The target is an acyl-CoA thioesterase from an unclassified Chloroflexota bacterium.

Target sequence: MASWTSAKRTDARHSRAVAEQARPVSASRTVMARAMLPSDANPWGNVHGGEIMKLIDSCAGAAAQRHSRSKVVTARIDELSFVAPVIVGDLVTATASVNEVGRTSMEVGVRVEAENTLTGKVVHVASAYLVFVAIDDQGRPRQLPPLLAETEDERARMEAAKKRRELRLQRPRRPEA

Starting minibinder: SAADEALADRVVLQTMDLLKAFRESPRHRAEEMTLKFSRGGGRIIEVEVERDDDRAQVRARVEEGMARS

Predicted complex (target, then binder):
Amino acid sequence: MASWTSAKRTDARHSRAVAEQARPVSASRTVMARAMLPSDANPWGNVHGGEIMKLIDSCAGAAAQRHSRSKVVTARIDELSFVAPVIVGDLVTATASVNEVGRTSMEVGVRVEAENTLTGKVVHVASAYLVFVAIDDQGRPRQLPPLLAETEDERARMEAAKKRRELRLQRPRRPEA
Amino acid sequence: SAADEALADRVVLQTMDLLKAFRESPRHRAEEMTLKFSRGGGRIIEVEVERDDDRAQVRARVEEGMARS
């Protein structure tokens, strides 16, 4: 194990984060709900997408902080999809959990549903994948504890997130001028 | 066409609203985001925007996404 020991010596500051125990996906799970008010909507009663985005970001950020137990910054928003309208009076619930963890970055998946509380009808209205980077008190990236997937669904989401990361790294970063 | 112009206007407004929310978050250091809007019939308008894009820049990116959709 000489190469392993040598690697730890050269990365002493970074290896402290690796000493943290893996955290389960469920420990990051975060639910945020808001009842939508007239002030959240246009005059026709349709809730502004920006209000939904704020809920997504807040919920996903909390999930990322629960995994890392450090401040995080949003590094990327992938595949923010709006698939149904939200109207005034809906109870909107965002559910987030960490799908996959790299060295300093993690992907959080968010599902947003709107419920008409008078009828009980629930509709999927948005979803997103956000990438966060954990940062230290100086704003520098820090190493994350590993993620433990405990169910088949969690493992499937982790594998899908790894594929999204691989595809992202294979894209040309920018066109030539 | 007038129909394409109206669609572009709507997607630009949605994108500007999302950018405002993106900028207002205390956690955001991201330089870009990728948005997907349904165009109907299974078609998707994909828009890649940068944090500091202005309205004219967003319009250009929306038009690019519409052309590819």
């Amino acid at each position: 194990m000489a190469s392993w020991t040598s690697a730890k010596r050269t990365d002493a500051r970074h290896s402290r984060a690796v000493a943290e125990q893996a955290r389960p996906v469920s420990a990051s799970r975060t639910v945020m709900a808001r009842a939508m008010l007239p002030s959240d909507a246009n005059p026709w009663g349709n809730v502004h997408g920006g209000e939904i985005m704020k809920l997504i970001d807040s919920c996903a950020g909390a999930a990322a902080q629960r995994h890392s137990r450090s401040k995080v910054v949003t590094a990327r928003i992938d595949e923010l999809s709006f698939v149904a309208p939200v109207i005034v009076g809906d109870l909107v619930t965002a559910t987030a959990s960490v799908n996959e963890v790299g060295r300093t970055s993690m992907e959080v998946g968010v599902r947003v549903e709107a419920e008409n509380t008078l009828t009980g009808k629930v509709v999927h209205v948005a979803s997103a994948y956000l990438v966060f980077v954990a940062i230290d008190d100086q704003g520098r990236p820090r190493q994350l504890p590993p993620l433990l997937a405990e169910t088949e669904d969690e493992r499937a989401r982790m594998e899908a997130a790894k594929k999204r990361r691989e595809l992202r790294l294979q894209r040309p970063r920018r066109p030539e001028a | 066409s007038a129909a394409d112009e109206a669609l572009a206007d709507r997607v630009v407004l949605q994108t500007m609203d999302l950018l405002k929310a993106f900028r207002e978050s205390p956690r955001h250091r991201a330089e870009e985001m990728t948005l997907k809007f349904s165009r109907g019939g299974g078609r998707i308008i994909e828009v890649e925007v940068e944090r500091d894009d202005d309205r004219a820049q967003v319009r250009a990116r929306v038009e690019e996404g519409m052309a590819r959709s």

The structures and binding effects below may be plausible, but all are computed and none is measured.

The first mutant changes binder His28 to Gln and Ala30 to Ile, which is expected to weaken binding. In the starting design, His28 rests against target Thr74, while Ala30 forms a backbone hydrogen bond with that threonine and touches target Ala75. The mutant cannot be placed reliably on the target, so its new contacts are unknown. The starting design remains the parent sequence, the one to which further changes are made.

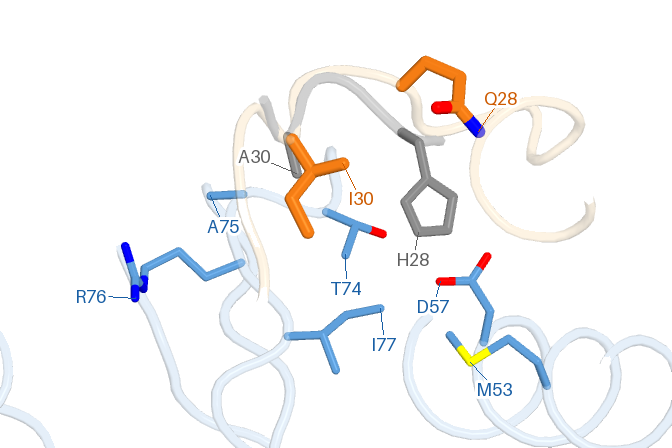
Binder His28 to Gln and Ala30 to Ile near target Thr74 and Ala75, with old side chains gray, new ones orange and target residues blue. These views use one predicted model apiece and draw its polar contacts as dashes; some don't hold up in repeat predictions, and the text doesn't count them.

Next come Ser25 to Asn and Glu48 to Trp, which in the model appear to impair binding. The binder's loop residue Ser25 hydrogen bonds to target Asp57, and Glu48, on its second strand, forms a salt bridge with target Arg171. Tryptophan cannot replace that charge, although with no trustworthy arrangement for the mutant this is only a possible cause.

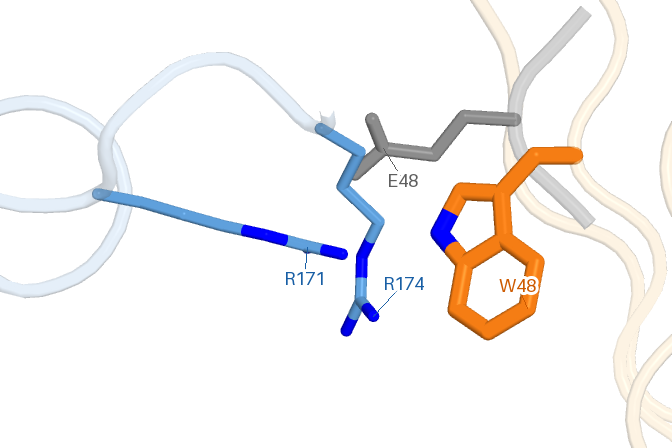
Binder Glu48 to Trp, with target Arg171 and Arg174.

After Leu18 to Val and Arg27 to Asn, the predicted interface is far more stable. On the binder's first helix, Leu18 touches target Met53 and Leu80; valine keeps both and adds Gly49 and Phe82. In the loop, Arg27 lies against target Gly61, Val72 and Phe132, whereas Asn27 makes a backbone hydrogen bond with target Thr74.

Binder Gln14 and Asp17 also gain hydrogen bonds to target Gly49 and His48 respectively, while binder Glu24 loses its salt bridge to target Lys54. The smaller valine may let the helix settle closer, but neither change is tested alone. Both enter the parent sequence.

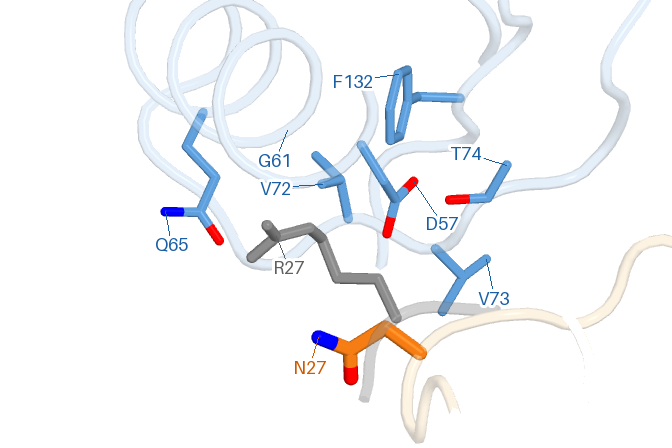
Binder Arg27 to Asn, with target Gly61, Val72, Thr74 and Phe132.

With Asp17 to His and Ala21 to Asp introduced, computed affinity falls sharply. His17 still touches target His48 but lacks the aspartate's hydrogen bond. Ala21 sits against target Gly50, Met53 and Lys54, and Asp21 loses the methionine. A carboxylate is probably costly to bury where the helix comes this close to the target, even beside a lysine. Neither change is kept.

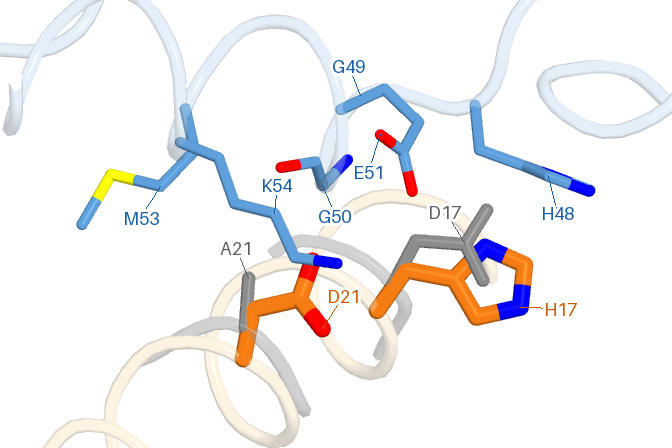
Binder Asp17 to His and Ala21 to Asp, with target His48, Gly50, Met53 and Lys54.

The mutant with His28 to Glu and Phe37 to Ser is predicted to perform far worse than the parent sequence. His28 contacts target Thr74 and now hydrogen bonds to Asp57, while Phe37, on the binder's first strand, leans on target Phe82. No dependable complex emerges for the mutant. Plausibly, glutamate is repelled by the aspartate and serine gives up a useful aromatic contact.

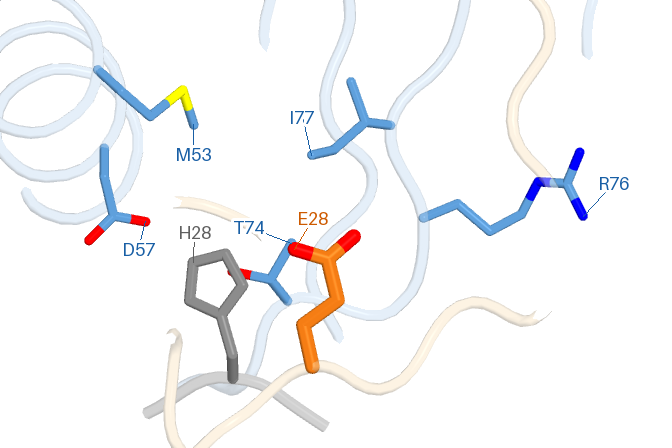
Binder His28 to Glu, with target Met53, Asp57 and Thr74.

Changing Gln14 to Phe and Met33 to Leu is expected to leave binding about as it is. Phe14 stays against target Gly49 and Phe82 but cannot make glutamine's hydrogen bond to the Gly49 backbone. Leu33 keeps methionine's contact with target Ile77 and adds Leu80, which binder Val18 lets go. The gains and losses may cancel, and the parent sequence stands.

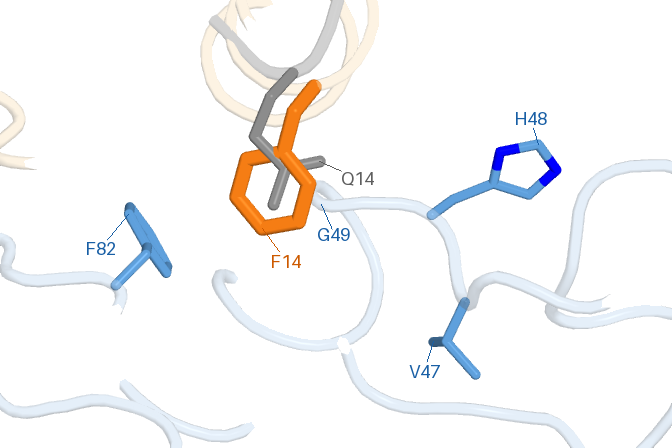
Binder Gln14 to Phe, with target Gly49 and Phe82.

Modeled next are Met33 to Val and Ser38 to Gln, and they appear to impair binding severely. Both lie on the binder's first strand, where Met33 touches target Ile77, and Ser38 pairs its backbone with target Phe82 and touches Val83. Valine may be too short or glutamine too bulky, but the mutant's placement is too uncertain to tell. Both are dropped.

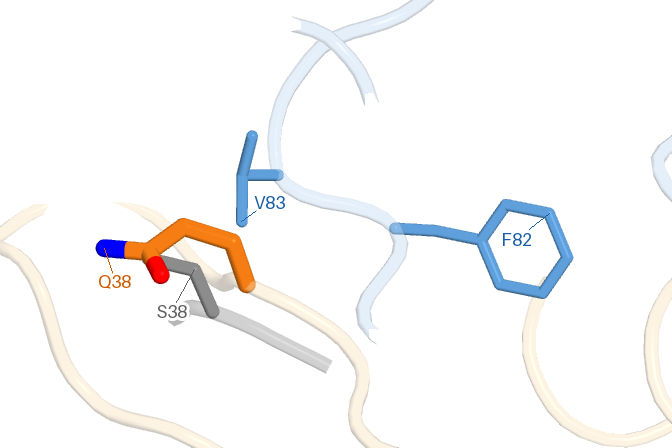
Binder Ser38 to Gln, with target Phe82 and Val83.

The modeled interface after Phe22 to Val and Leu35 to Phe is about as stable as before. Val22 only grazes target Ile77, which Phe22 contacts well, and Phe35 takes over leucine's contact with target Leu80. Binder His28 loses its hold on target Asp57, while binder Asp53 gains a salt bridge to target Arg174. These positions seem to allow hydrophobic side chains of different sizes. The parent sequence is retained.

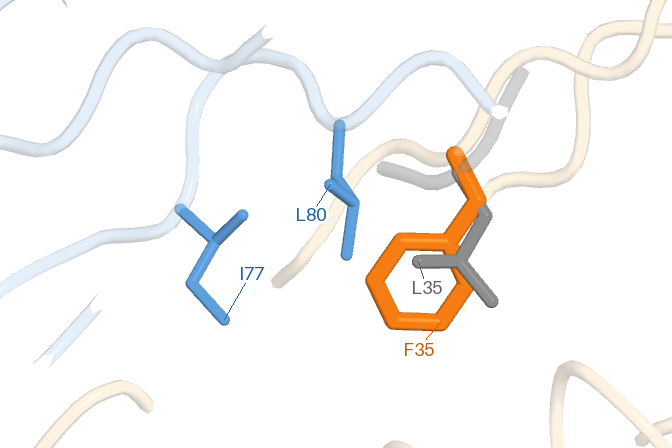
Binder Leu35 to Phe, with target Ile77 and Leu80.

With Asn27 to Arg and His28 to Ile, predicted affinity rises. Arg27 keeps the backbone bond to target Thr74, lies along Val72 and Val73, and engages target Asp57 through both a salt bridge and a hydrogen bond to its backbone. Ile28 gives up histidine's hydrogen bond to that aspartate but still touches target Asp57 and Thr74, and adds Met53.

Position 27 thus returns to its starting residue with different contacts, suggesting that arginine's value depends on its neighbors. Both changes are carried forward.

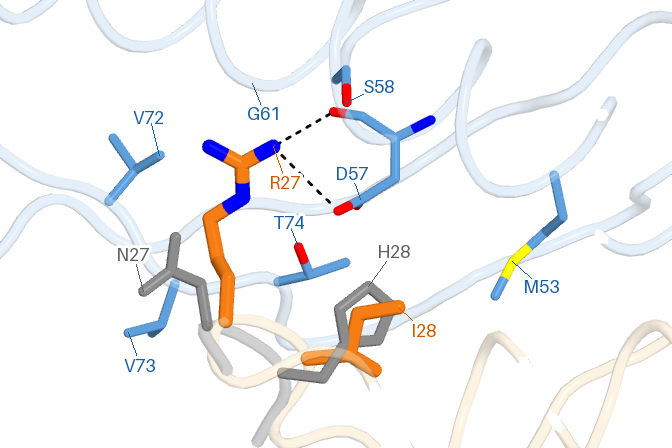
Binder Asn27 to Arg and His28 to Ile, with target Met53, Asp57, Val72, Val73 and Thr74.

The mutant carrying Glu32 to Arg and Asp53 to Arg fares far worse than the parent sequence in the prediction. Glu32 has only a faint contact with target Ile77, but Arg32 brings a positive charge close to target Arg173. Binder position 53 has no persistent contact either way, and binder Glu50 loses its salt bridge to target Arg174. Repulsion from the target's arginine-rich tail is a likely explanation.

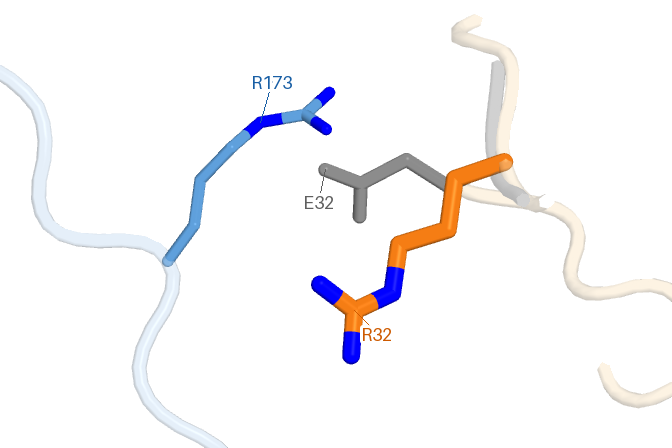
Binder Glu32 to Arg, with target Arg173.

Ala30 to Ile together with Met33 to Glu is expected to weaken binding greatly. Ile30 touches target Arg76 and Ile77 but loses alanine's backbone bond to Thr74. Glu33 still reaches target Ile77, yet puts its charge near target Asp78. Further along the strand, binder Thr34 loses its backbone bond to target Leu80, and binder Lys36 its salt bridge to target Glu79. Added bulk, added charge or both may disturb the strand pairing, and neither change is kept.

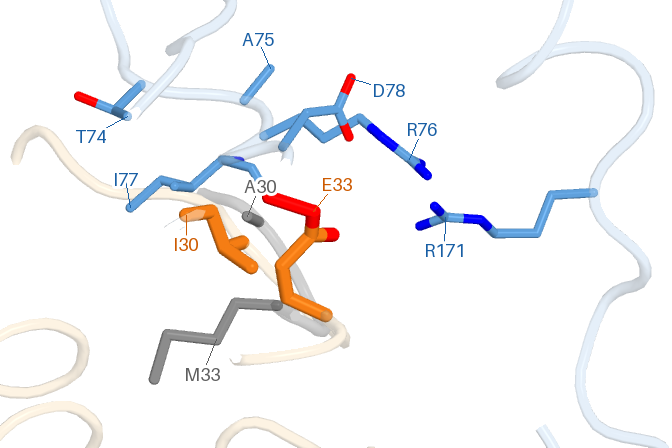
Binder Ala30 to Ile and Met33 to Glu, with target Thr74, Arg76, Ile77 and Asp78.

When Phe22 to Val and Ile28 to Leu are modeled, binding appears essentially unaffected. Val22 largely withdraws from target Met53 and Ile77. Leu28 keeps target Asp57 and Thr74 and trades Met53 for Ile77. Meanwhile binder Val18 and Ala21 pick up target Leu80 and Met53 respectively, which may make up for the missing ring. The parent sequence stays.

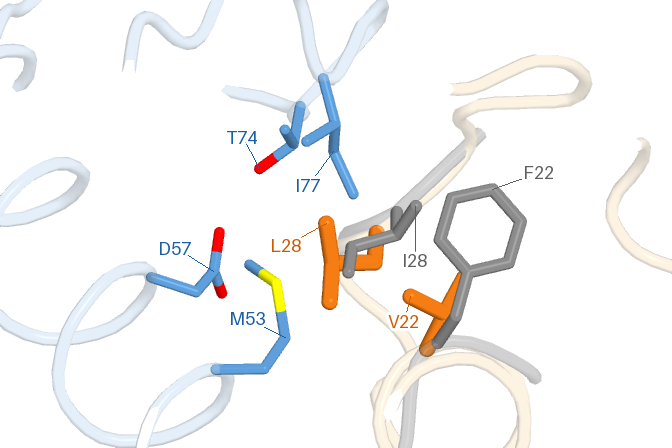
Binder Phe22 to Val and Ile28 to Leu, with target Met53, Asp57, Thr74 and Ile77.

After Asp17 to Ser and Phe22 to Val, the interface is predicted to be more stable. Asp17 rests against target His48, whereas the smaller Ser17 hydrogen bonds to the backbone of target Gly50. Val22 again only brushes target Met53 and Ile77, and binder Val18 and Ala21 again gain target Leu80 and Met53.

Since the earlier mutants containing Val22 come out level, serine is the likelier contributor, though it is never tested alone. Both changes join the parent sequence.

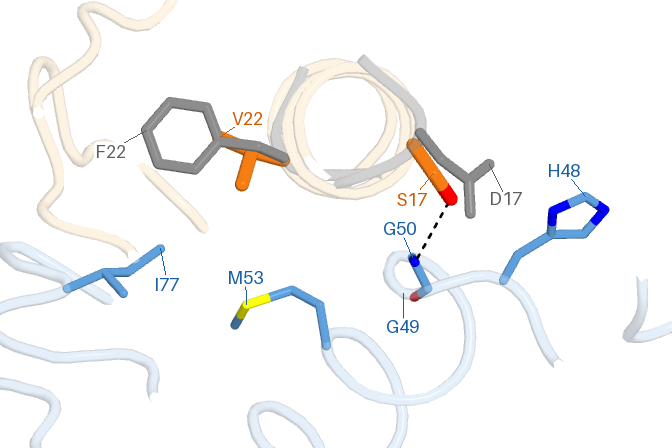
Binder Asp17 to Ser and Phe22 to Val, with target His48, Gly50, Met53 and Ile77.

With Ile28 to Val and Met33 to Leu in place, computed affinity holds steady. Val28 keeps target Thr74 but no longer reaches Asp57, and Leu33 contacts target Ile77 as methionine does. These conservative hydrophobic changes seem tolerated, but they are not carried forward.

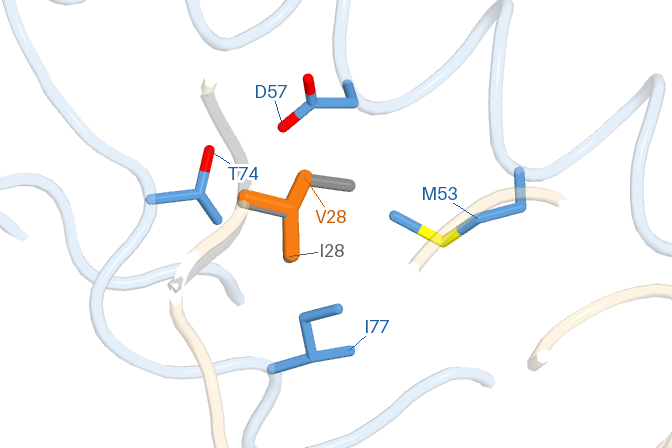
Binder Ile28 to Val, with target Asp57 and Thr74.

The mutant with Val18 to Phe and Ile28 to Leu is predicted to do far worse than the parent sequence. Val18 fits among target Gly49, Met53, Leu80 and Phe82; phenylalanine loses Gly49 and Phe82 and reaches Ile77 instead. Leu28 keeps target Asp57 and Thr74 and also adds Ile77, while binder Glu50 parts from target Arg174. Because Leu28 is tolerated in an earlier mutant, suspicion falls on the ring at 18, which may be too large for the site.

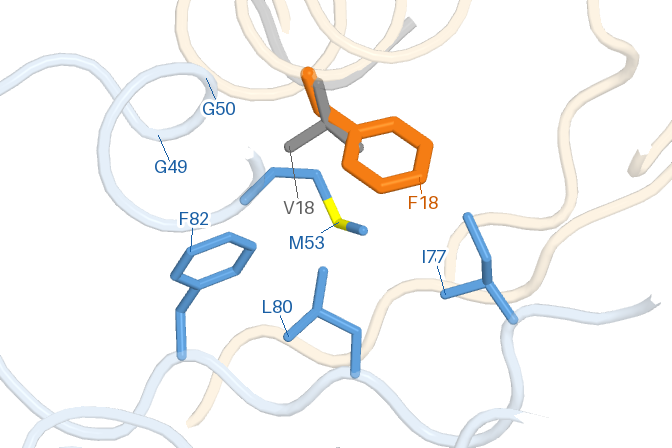
Binder Val18 to Phe, with target Gly49, Met53, Ile77, Leu80 and Phe82.

Changing Gln14 to Leu and Val49 to Met is expected to weaken binding substantially. Leu14 touches target Gly49 and Phe82 but forfeits the hydrogen bond to the Gly49 backbone. On the binder's second strand, Val49 just skims target Arg174, and Met49 has no lasting contact. The earlier Phe14 mutant loses the same hydrogen bond and comes out level, so these contacts do not fully explain the drop. The parent sequence is unchanged.

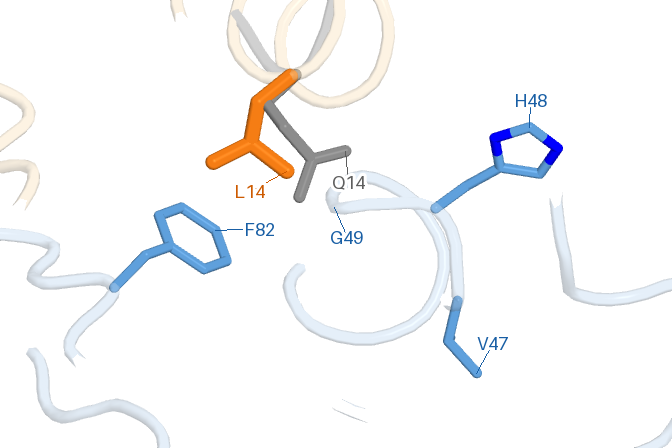
Binder Gln14 to Leu, with target Gly49 and Phe82.

Here the model has Ser38 to Phe and Glu64 to Phe, and binding appears strongly impaired. Phe38 retains the backbone bond to target Phe82 and the contact with Val83, and adds Ser81. Position 64, on the binder's second helix, makes no consistent contact before or after. Binder Asp53 and Arg61 both lose touch with target Arg174, but the contacts at the changed positions offer no clear cause. Neither change is kept.

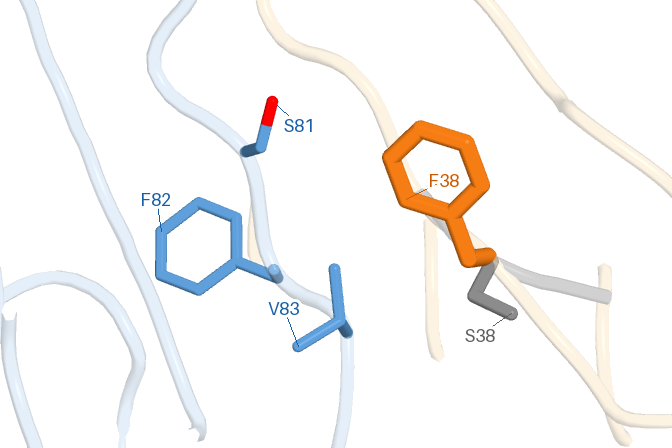
Binder Ser38 to Phe, with target Ser81, Phe82 and Val83.

The best design overall, predicted to bind far better than the start, carries Asp17 to Ser, Leu18 to Val, Phe22 to Val and His28 to Ile, with arginine back at 27. Its interface is modeled with confidence.

Final sequence: SAADEALADRVVLQTMSVLKAVRESPRIRAEEMTLKFSRGGGRIIEVEVERDDDRAQVRARVEEGMARS

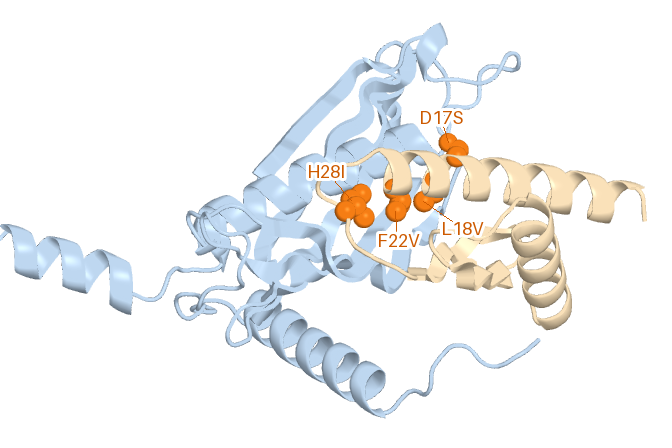
The final complex, with the target pale blue, the binder pale orange and the side chains that differ from the start as orange spheres.

For this target, the predictions favor a binder helix with small side chains facing target Gly49, Gly50 and Met53: serine at 17 for a backbone hydrogen bond, valine at 18 and alanine at 21. Binder Gln14 adds a hydrogen bond, and position 22 needs no aromatic ring. In the binder's loop, they favor Arg27 paired with target Asp57, an aliphatic residue at 28, and Ala30 with its backbone bonded to target Thr74.

The binder's first strand pairs with the backbone of target Leu80 and Phe82. There the favored side chains are methionine or leucine at 33, hydrophobic residues at 35 and 37, lysine at 36 opposite target Glu79, and serine at 38. Acidic residues at binder positions 50 and 53 complement target Arg174.

Since every mutant carries a pair of changes, the things to avoid are inferences. The predictions argue against bulky side chains at binder positions 18, 30 and 38, negative charge at 21, 28 and 33, and added positive charge facing the target's arginine-rich tail.